Biochemist: Which surface of the target, aspartate aminotransferase from Gammaproteobacteria, does this 86-residue minibinder cover? Here are the sequences.

Target: MTLNFAKSGENELTEMRERIKKMRHLFVQLLKEYGAEQDFSFIIEQNGMFSFSGLTGEQVDRLKEEFAIYAVRSGRINVAGITEDNIHYLCESIVKVL

Starting binder: GPLPEAVRVDSAEEALRLVREGTPVLLPSAELAEELDELVDERNVLYGNKYVVVGDRAYRPFYVKVDDRYVLVLWQVEKNPRPILQ

This is the structural model for those sequences.
Amino acid sequence: MTLNFAKSGENELTEMRERIKKMRHLFVQLLKEYGAEQDFSFIIEQNGMFSFSGLTGEQVDRLKEEFAIYAVRSGRINVAGITEDNIHYLCESIVKVL
Amino acid sequence: GPLPEAVRVDSAEEALRLVREGTPVLLPSAELAEELDELVDERNVLYGNKYVVVGDRAYRPFYVKVDDRYVLVLWQVEKNPRPILQ
């Protein structure tokens, strides 16, 4: 594992926070585009790498069983794991279990 | 790279204490990582979207800045092609 230890600096931390913020915005936008009627815009205001999603444990179970998507059963999701490669499949699948 | 030596803990509060002392930690679940994430100052956290497979287990890392260094936190996730939201 190559690590940015010790003197990574504020710039690297800022870049990482900006990536997470970008993914939160795109996630909310795509949920709407895939047909979510529920308003997920509250996710944009959250911080850290985990967000409350509003998904129930039963919806999380369906994501795992039907779409092979793994989330914490509390309904919190790891936004740091979302990438441009997986976000479309992720959002489309979420809408199907809403 | 080889998995760094980390102390396994079963509570977020104990993890925070060890991290503040500079000790890398391993959390057995995403639920504990979520709890720790709520306790740390997000301005001091470096997130990653990758994970490391060691044997039959998969782990996600994040790093907490303490003073002038980063302390590694790992948590175990499901070993599968799409552990996206853990």
């Amino acid at each position: 594992m190559t690590l940015n230890f010790a003197k990574s600096g504020e710039n690297e931390l800022t870049e990482m926070r900006e990536r997470i913020k970008k993914m939160r915005h795109l996630f909310v936008q795509l949920l709407k585009e895939y047909g979510a009627e529920q308003d997920f815009s509250f996710i944009i205001e959250q911080n850290g790498m985990f967000s409350f999603s509003g998904l129930t444990g039963e919806q999380v179970d369906r994501l795992k069983e039907e779409f092979a998507i793994y989330a914490v059963r509390s309904g919190r999701i790891n936004v740091a794991g979302i990438t441009e490669d997986n976000i479309h499949y992720l959002c489309e699948s979420i809408v199907k279990v809403l | 790279g080889p998995l760094p030596e980390a102390v396994r803990v079963d509570s977020a509060e104990e993890a925070l204490r060890l991290v503040r002392e500079g000790t890398p930690v391993l959390l057995p679940s995403a639920e504990l990582a979520e709890e720790l994430d709520e306790l740390v100052d997000e301005r001091n956290v470096l997130y990653g979207n990758k994970y490391v497979v060691v044997g039959d287990r998969a782990y996600r890392p994040f790093y907490v800045k303490v003073d002038d260094r980063y302390v590694l936190v790992l948590w175990q996730v499901e070993k599968n092609p799409r552990p996206i939201l853990q």

Structural biologist: It covers a patch of helices, short strands and loops. The binder's second helix lies against target F50 and R76, a loop reaches target M16 and M49, and the tail runs past target Y70 toward I82 and L90. All structures and outcomes here are computed, not measured, with each effect coming from a comparison of predicted interfaces.

Biochemist: Binder E34, in the second helix, rests on target F50, hydrogen-bonds to S74 and forms a salt bridge with R76. Is E34W predicted to bind more tightly than the starting design?

Structural biologist: Yes, it is, and it becomes the running best. Tryptophan gives up both polar links but still lies against target F50 and R76. Its broad ring probably suits the phenyl ring and flat guanidinium group well enough to repay the loss.

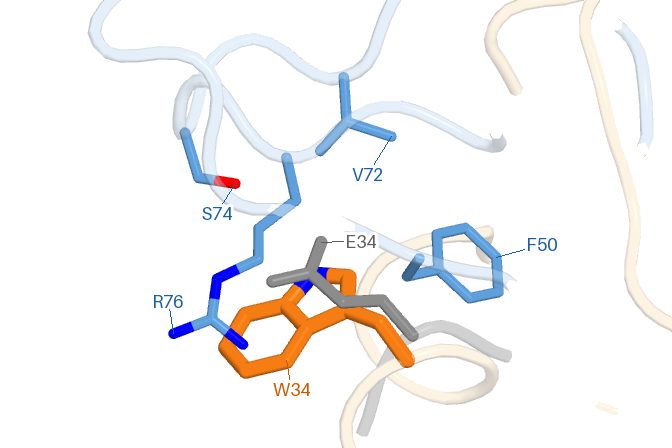
E34W beside target F50, V72, S74 and R76, with the old side chain gray, the new one orange and target residues blue. Throughout, dashed lines are the polar contacts of just the one model drawn; the text counts only contacts that most of the models share.

Biochemist: In the tail, binder L85 nestles among target I69, A71, I77, I82 and L90, with backbone hydrogen bonds to Y70 and N78. Should L85F outperform the running best?

Structural biologist: No, they are predicted to perform alike, so leucine stays. Phenylalanine keeps the backbone bonds and trades target A71 for G81 and N86, while binder E38 loses its salt bridge to target R76. This greasy pocket seems to accept either side chain.

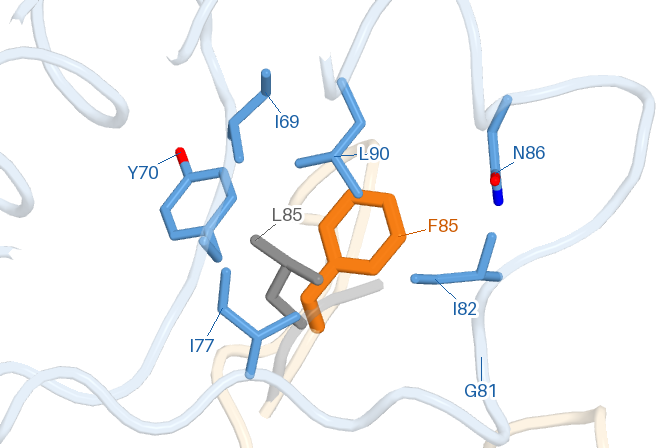
L85F amid target I69, Y70, I77, G81, I82, N86 and L90.

Biochemist: The binder's terminal Q86 touches target Y70 and A71, and its backbone bonds to Y70 and N78. Should Q86R bind worse than the running best?

Structural biologist: Yes, worse in the prediction, with no reliable placement of the binder. The old hydrogen bonds use the backbone, so they don't explain it, though glutamine's shape may help seat the tail.

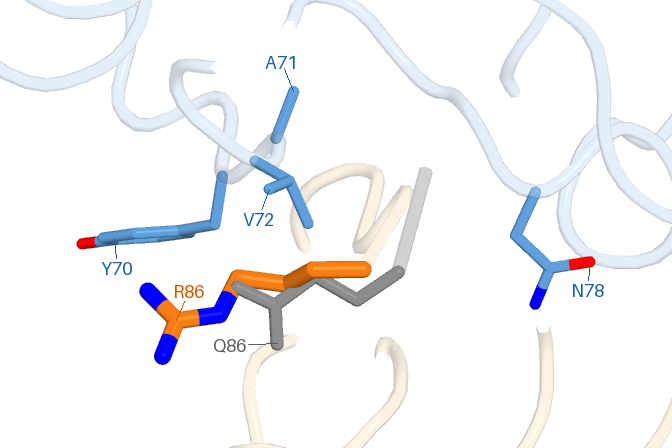
Q86R with target Y70, A71, V72 and N78.

Biochemist: Binder R60, in the third strand, only grazes target N78 and G81. Is R60P predicted to bind more strongly?

Structural biologist: No, it appears to bind far more weakly, and its position becomes uncertain. Such light contact hardly explains that. Arginine may support the binder's own structure, and proline, lacking an amide hydrogen, is also awkward in a strand.

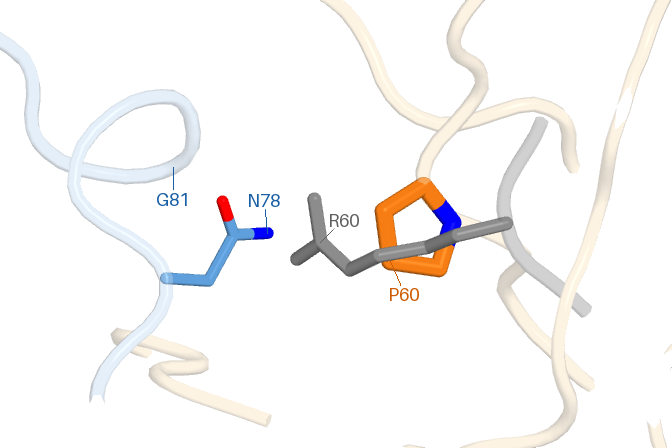
R60P near target N78 and G81.

Biochemist: Binder R43, in a loop, leans on target R17 and hydrogen-bonds to it through the backbone. How does R43V affect recognition?

Structural biologist: Predicted recognition suffers, and no dependable binding arrangement emerges. Valine could in principle make the same backbone bond, so perhaps the loop relies on arginine's long, flexible side chain.

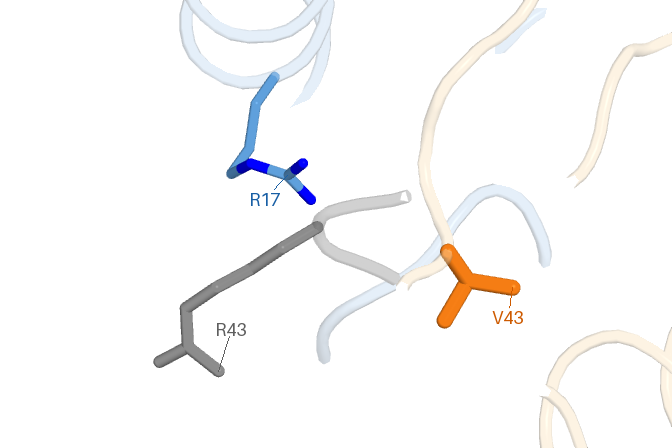
R43V, laid onto the earlier design's pose, beside target R17.

Biochemist: Back in the second helix, binder D37 touches target M49 and F50 and hydrogen-bonds to their backbone. Is D37Y expected to bind more tightly?

Structural biologist: No, modelled binding is far weaker, with no clear placement. A small carboxylate can accept hydrogen bonds from backbone amides at close range, whereas a bulky ring probably crowds that target loop.

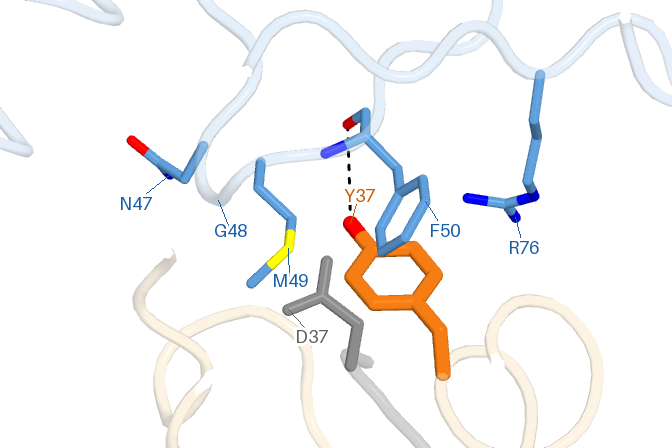
D37Y with target N47, G48, M49, F50 and R76.

Biochemist: Binder E31, on the same helix, rests against target V72. Does E31H outperform the running best?

Structural biologist: No, it is predicted to underperform. Histidine makes no lasting contact with the target. It may lack the reach, or the negative charge that suits nearby target arginines.

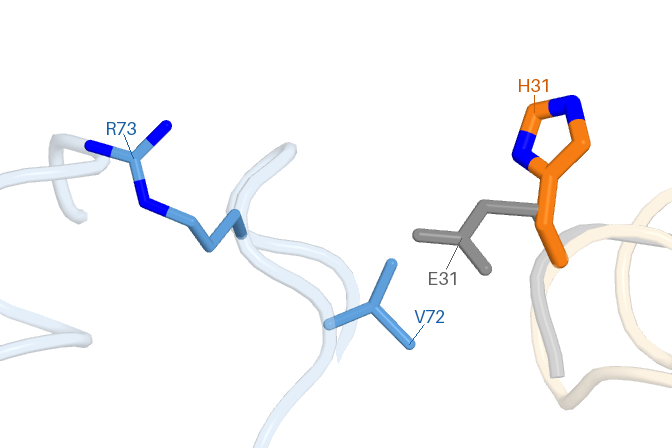
E31H near target V72 and R73.

Biochemist: Binder Y47, in a loop, sits against target M16, I20, M49 and A80. Would you expect Y47K to bind worse?

Structural biologist: Yes, far worse, and the prediction cannot place it with confidence. Those target residues are all nonpolar, so replacing a ring with a thin, charged chain likely sacrifices packing and puts charge where nothing compensates for it.

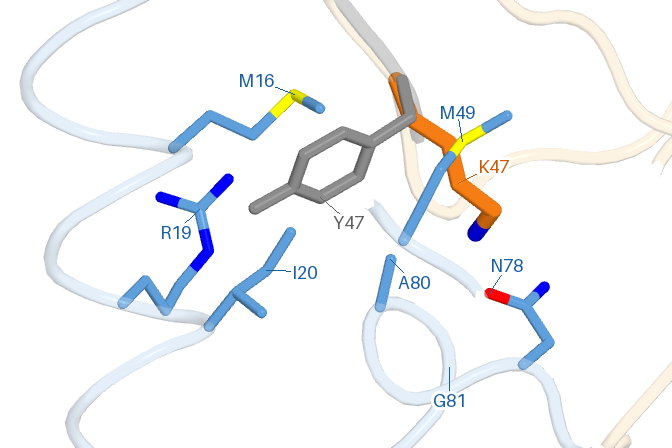
Y47K amid target M16, R19, I20, M49, N78, A80 and G81.

Biochemist: Return to binder L85, in its nonpolar pocket with backbone bonds to target Y70 and N78. Is L85Y predicted to bind more strongly?

Structural biologist: No, it appears weaker. Tyrosine gains a hydrogen bond to the backbone of target N86, but loses contact with target A71 and the backbone bond to target Y70. Since phenylalanine is tolerated, the extra hydroxyl probably shifts the tail.

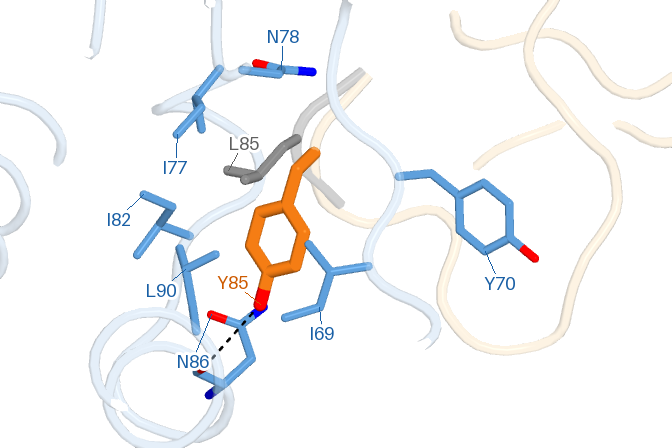
L85Y amid target I69, Y70, I77, N78, I82, N86 and L90.

Biochemist: What about R60Y, where the binder's arginine just brushes target N78 and G81? What happens to recognition?

Structural biologist: It suffers in the prediction. Tyrosine reaches target M49 and A80, but binder D37 loses its bond to target F50, and binder L85 its bond to target Y70. The new packing seems to come at the expense of the fit elsewhere.

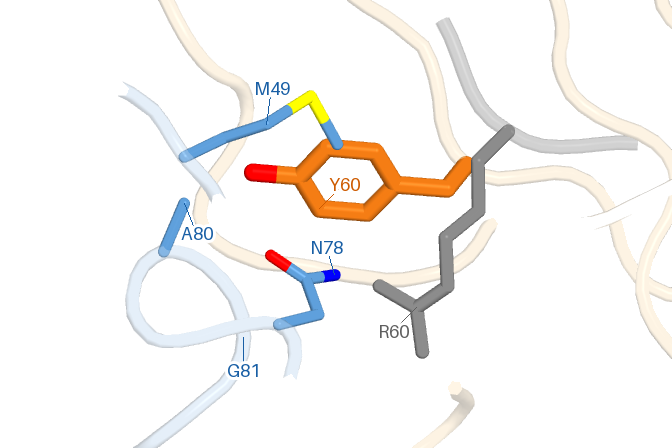
R60Y with target M49, N78, A80 and G81.

Biochemist: Binder Q86 lies on target Y70 and A71, held by backbone bonds. Should Q86V bind more tightly?

Structural biologist: No, computed binding is far weaker, and the binder's placement is uncertain. With both a longer, charged residue and a shorter, branched one doing worse, glutamine's intermediate reach and neutral polarity may matter.

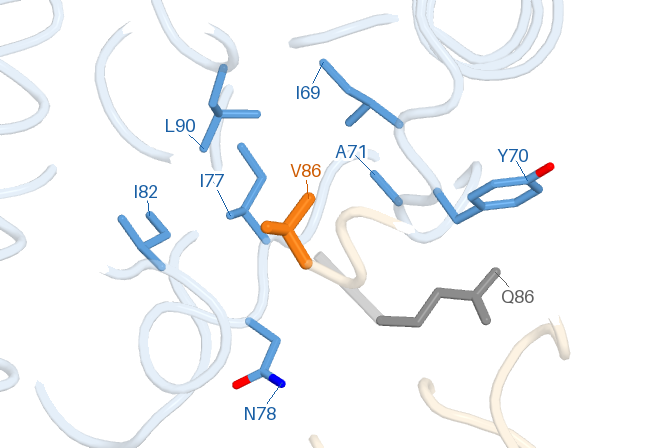
Q86V with target I69, Y70, A71, I77, N78, I82 and L90.

Biochemist: At binder R43, which touches and bonds to target R17, does R43F outperform the running best?

Structural biologist: No, it is predicted to underperform, again without a trustworthy arrangement. A ring might have stacked on target R17, but both nonpolar replacements fare worse, suggesting this loop prefers something flexible and polar.

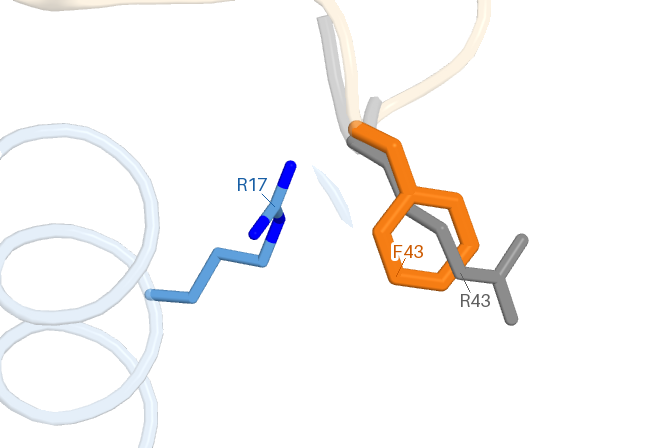
R43F beside target R17.

Biochemist: Binder D37 bonds to the backbone of target M49 and F50. In deciding what to keep, should we expect D37I to bind worse?

Structural biologist: Yes, far worse, with no convincing placement predicted. Isoleucine is smaller than tyrosine but cannot hydrogen-bond through its side chain, so bulk alone is probably not the problem. The site seems to want a compact polar group.

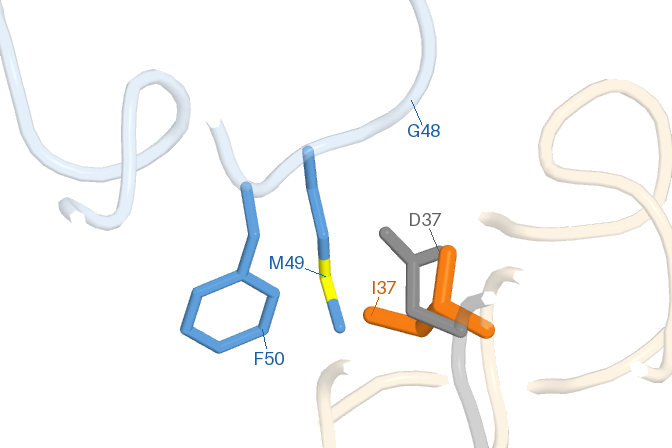
D37I, laid onto the earlier design's pose, with target G48, M49 and F50.

Biochemist: Binder A30, in the second helix, scarcely reaches target F50 and V72. Is A30L predicted to bind more strongly?

Structural biologist: Yes, far more strongly, and it joins E34W in the running best. Leucine contacts target F50, R76 and I77, likely filling space that alanine leaves empty. Binder E31 gains a hydrogen bond to target S74 and contact with R76, and binder W34 reaches target S51. Binder D37 loses its hydrogen bonds, so those are apparently dispensable in this arrangement.

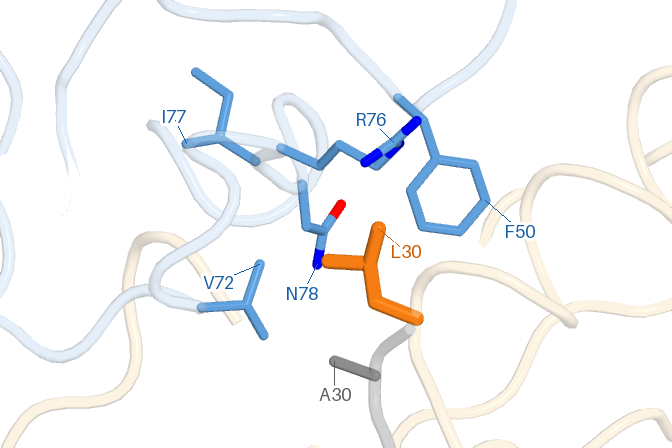
A30L amid target F50, V72, R76, I77 and N78.

Biochemist: Binder K65, in the third strand, makes only glancing contact with target E10. How does K65E change recognition?

Structural biologist: Predicted recognition suffers greatly. Glutamate forms a salt bridge with target K7, yet binder P81 loses contact with target Y70, and binder Q86 with target V72. Repulsion from target E10 might contribute, but the contacts don't account for so large a drop.

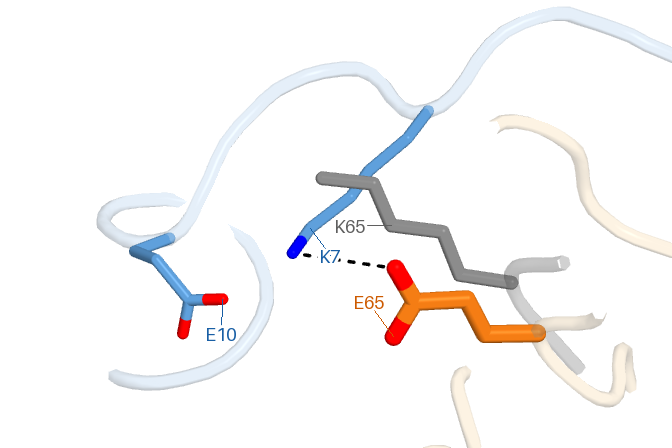
K65E near target K7 and E10.

Biochemist: The binder's own Y70, in the fourth strand, lies against target F5, S8 and L13. Is Y70F expected to bind more tightly?

Structural biologist: No, predicted binding is essentially unchanged, so tyrosine stays. Phenylalanine keeps only target L13, which suggests that the hydroxyl and the other contacts add little.

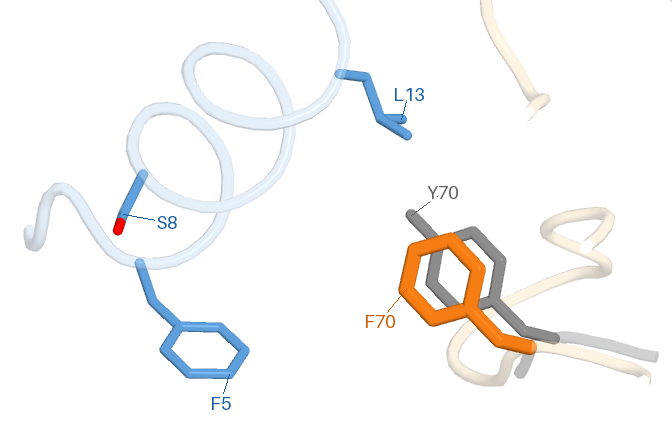
Binder Y70F with target F5, S8 and L13.

Biochemist: Binder R60 only skims target N78 and G81. Does R60A outperform the running best?

Structural biologist: No, it is predicted to underperform by a wide margin. Alanine still grazes target N78, and binder A33 loses contact with target F50. Proline, tyrosine and alanine all do worse, so arginine plausibly has a structural or electrostatic role that its contacts don't reveal.

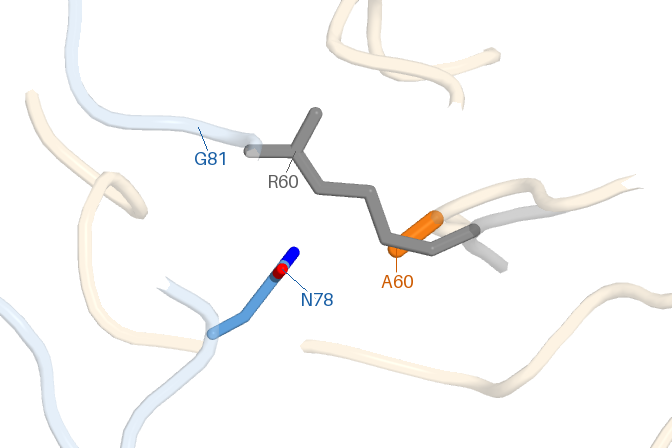
R60A near target N78 and G81.

Biochemist: In the running best, binder Y47 touches target M16, I20, G48 and M49. Should Y47F bind worse?

Structural biologist: No, it should bind better, and the swap is kept. Phenylalanine retains target M16 and M49 and trades I20 and G48 for A80 and G81, while binder V45 gains contact with target M49. Together with the lysine result, this suggests the hollow prefers a purely nonpolar ring.

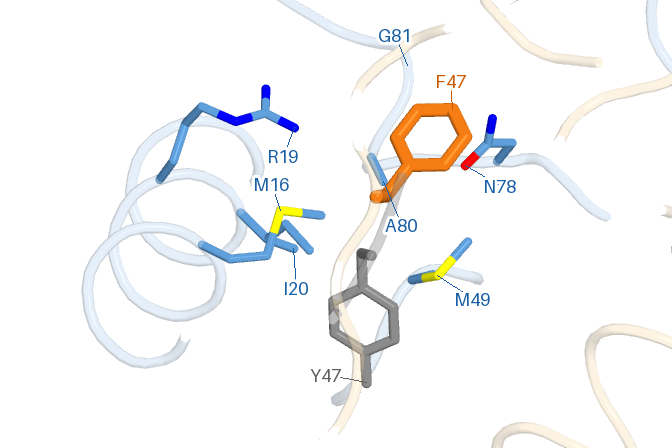
Y47F amid target M16, R19, I20, M49, N78, A80 and G81.

Biochemist: So which design is best overall?

Structural biologist: A30L+E34W+Y47F, which has a confidently modelled interface and is predicted to bind far better than the start.

Final binder: GPLPEAVRVDSAEEALRLVREGTPVLLPSLELAWELDELVDERNVLFGNKYVVVGDRAYRPFYVKVDDRYVLVLWQVEKNPRPILQ

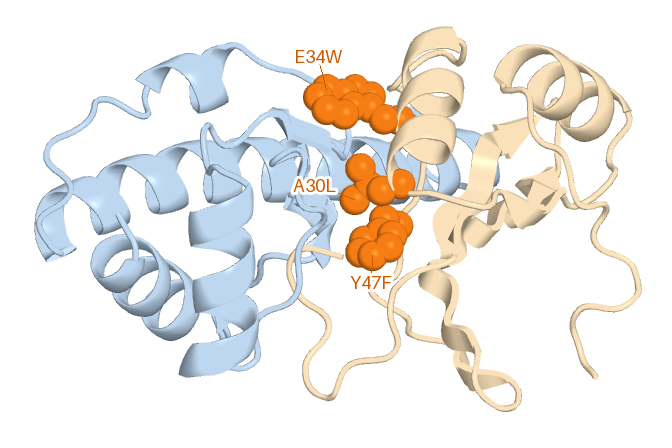
The whole final complex, with the target pale blue, the binder pale orange and the side chains that differ from the start as orange spheres.

Biochemist: What does this target want from a binder?

Structural biologist: The predictions favor nonpolar packing in three places. Against target F50 and R76, they favor leucine at binder position 30 and tryptophan at 34. Between target M16 and M49, they favor phenylalanine at binder position 47. The pocket lined by target I69, I77, I82 and L90 takes leucine or phenylalanine at binder position 85.

Around those anchors, they favor keeping binder E31, R43, Q86 and D37, which bonds to the backbone of target M49 again in the final design. Binder R60 and K65 are worth keeping despite their sparse contacts, while binder position 70 accepts tyrosine or phenylalanine. On the binder, the predictions argue against charge at 47, a hydroxyl on the ring at 47 or 85, large or greasy side chains at 37, and assuming that a new salt bridge or hydrogen bond is a gain in itself.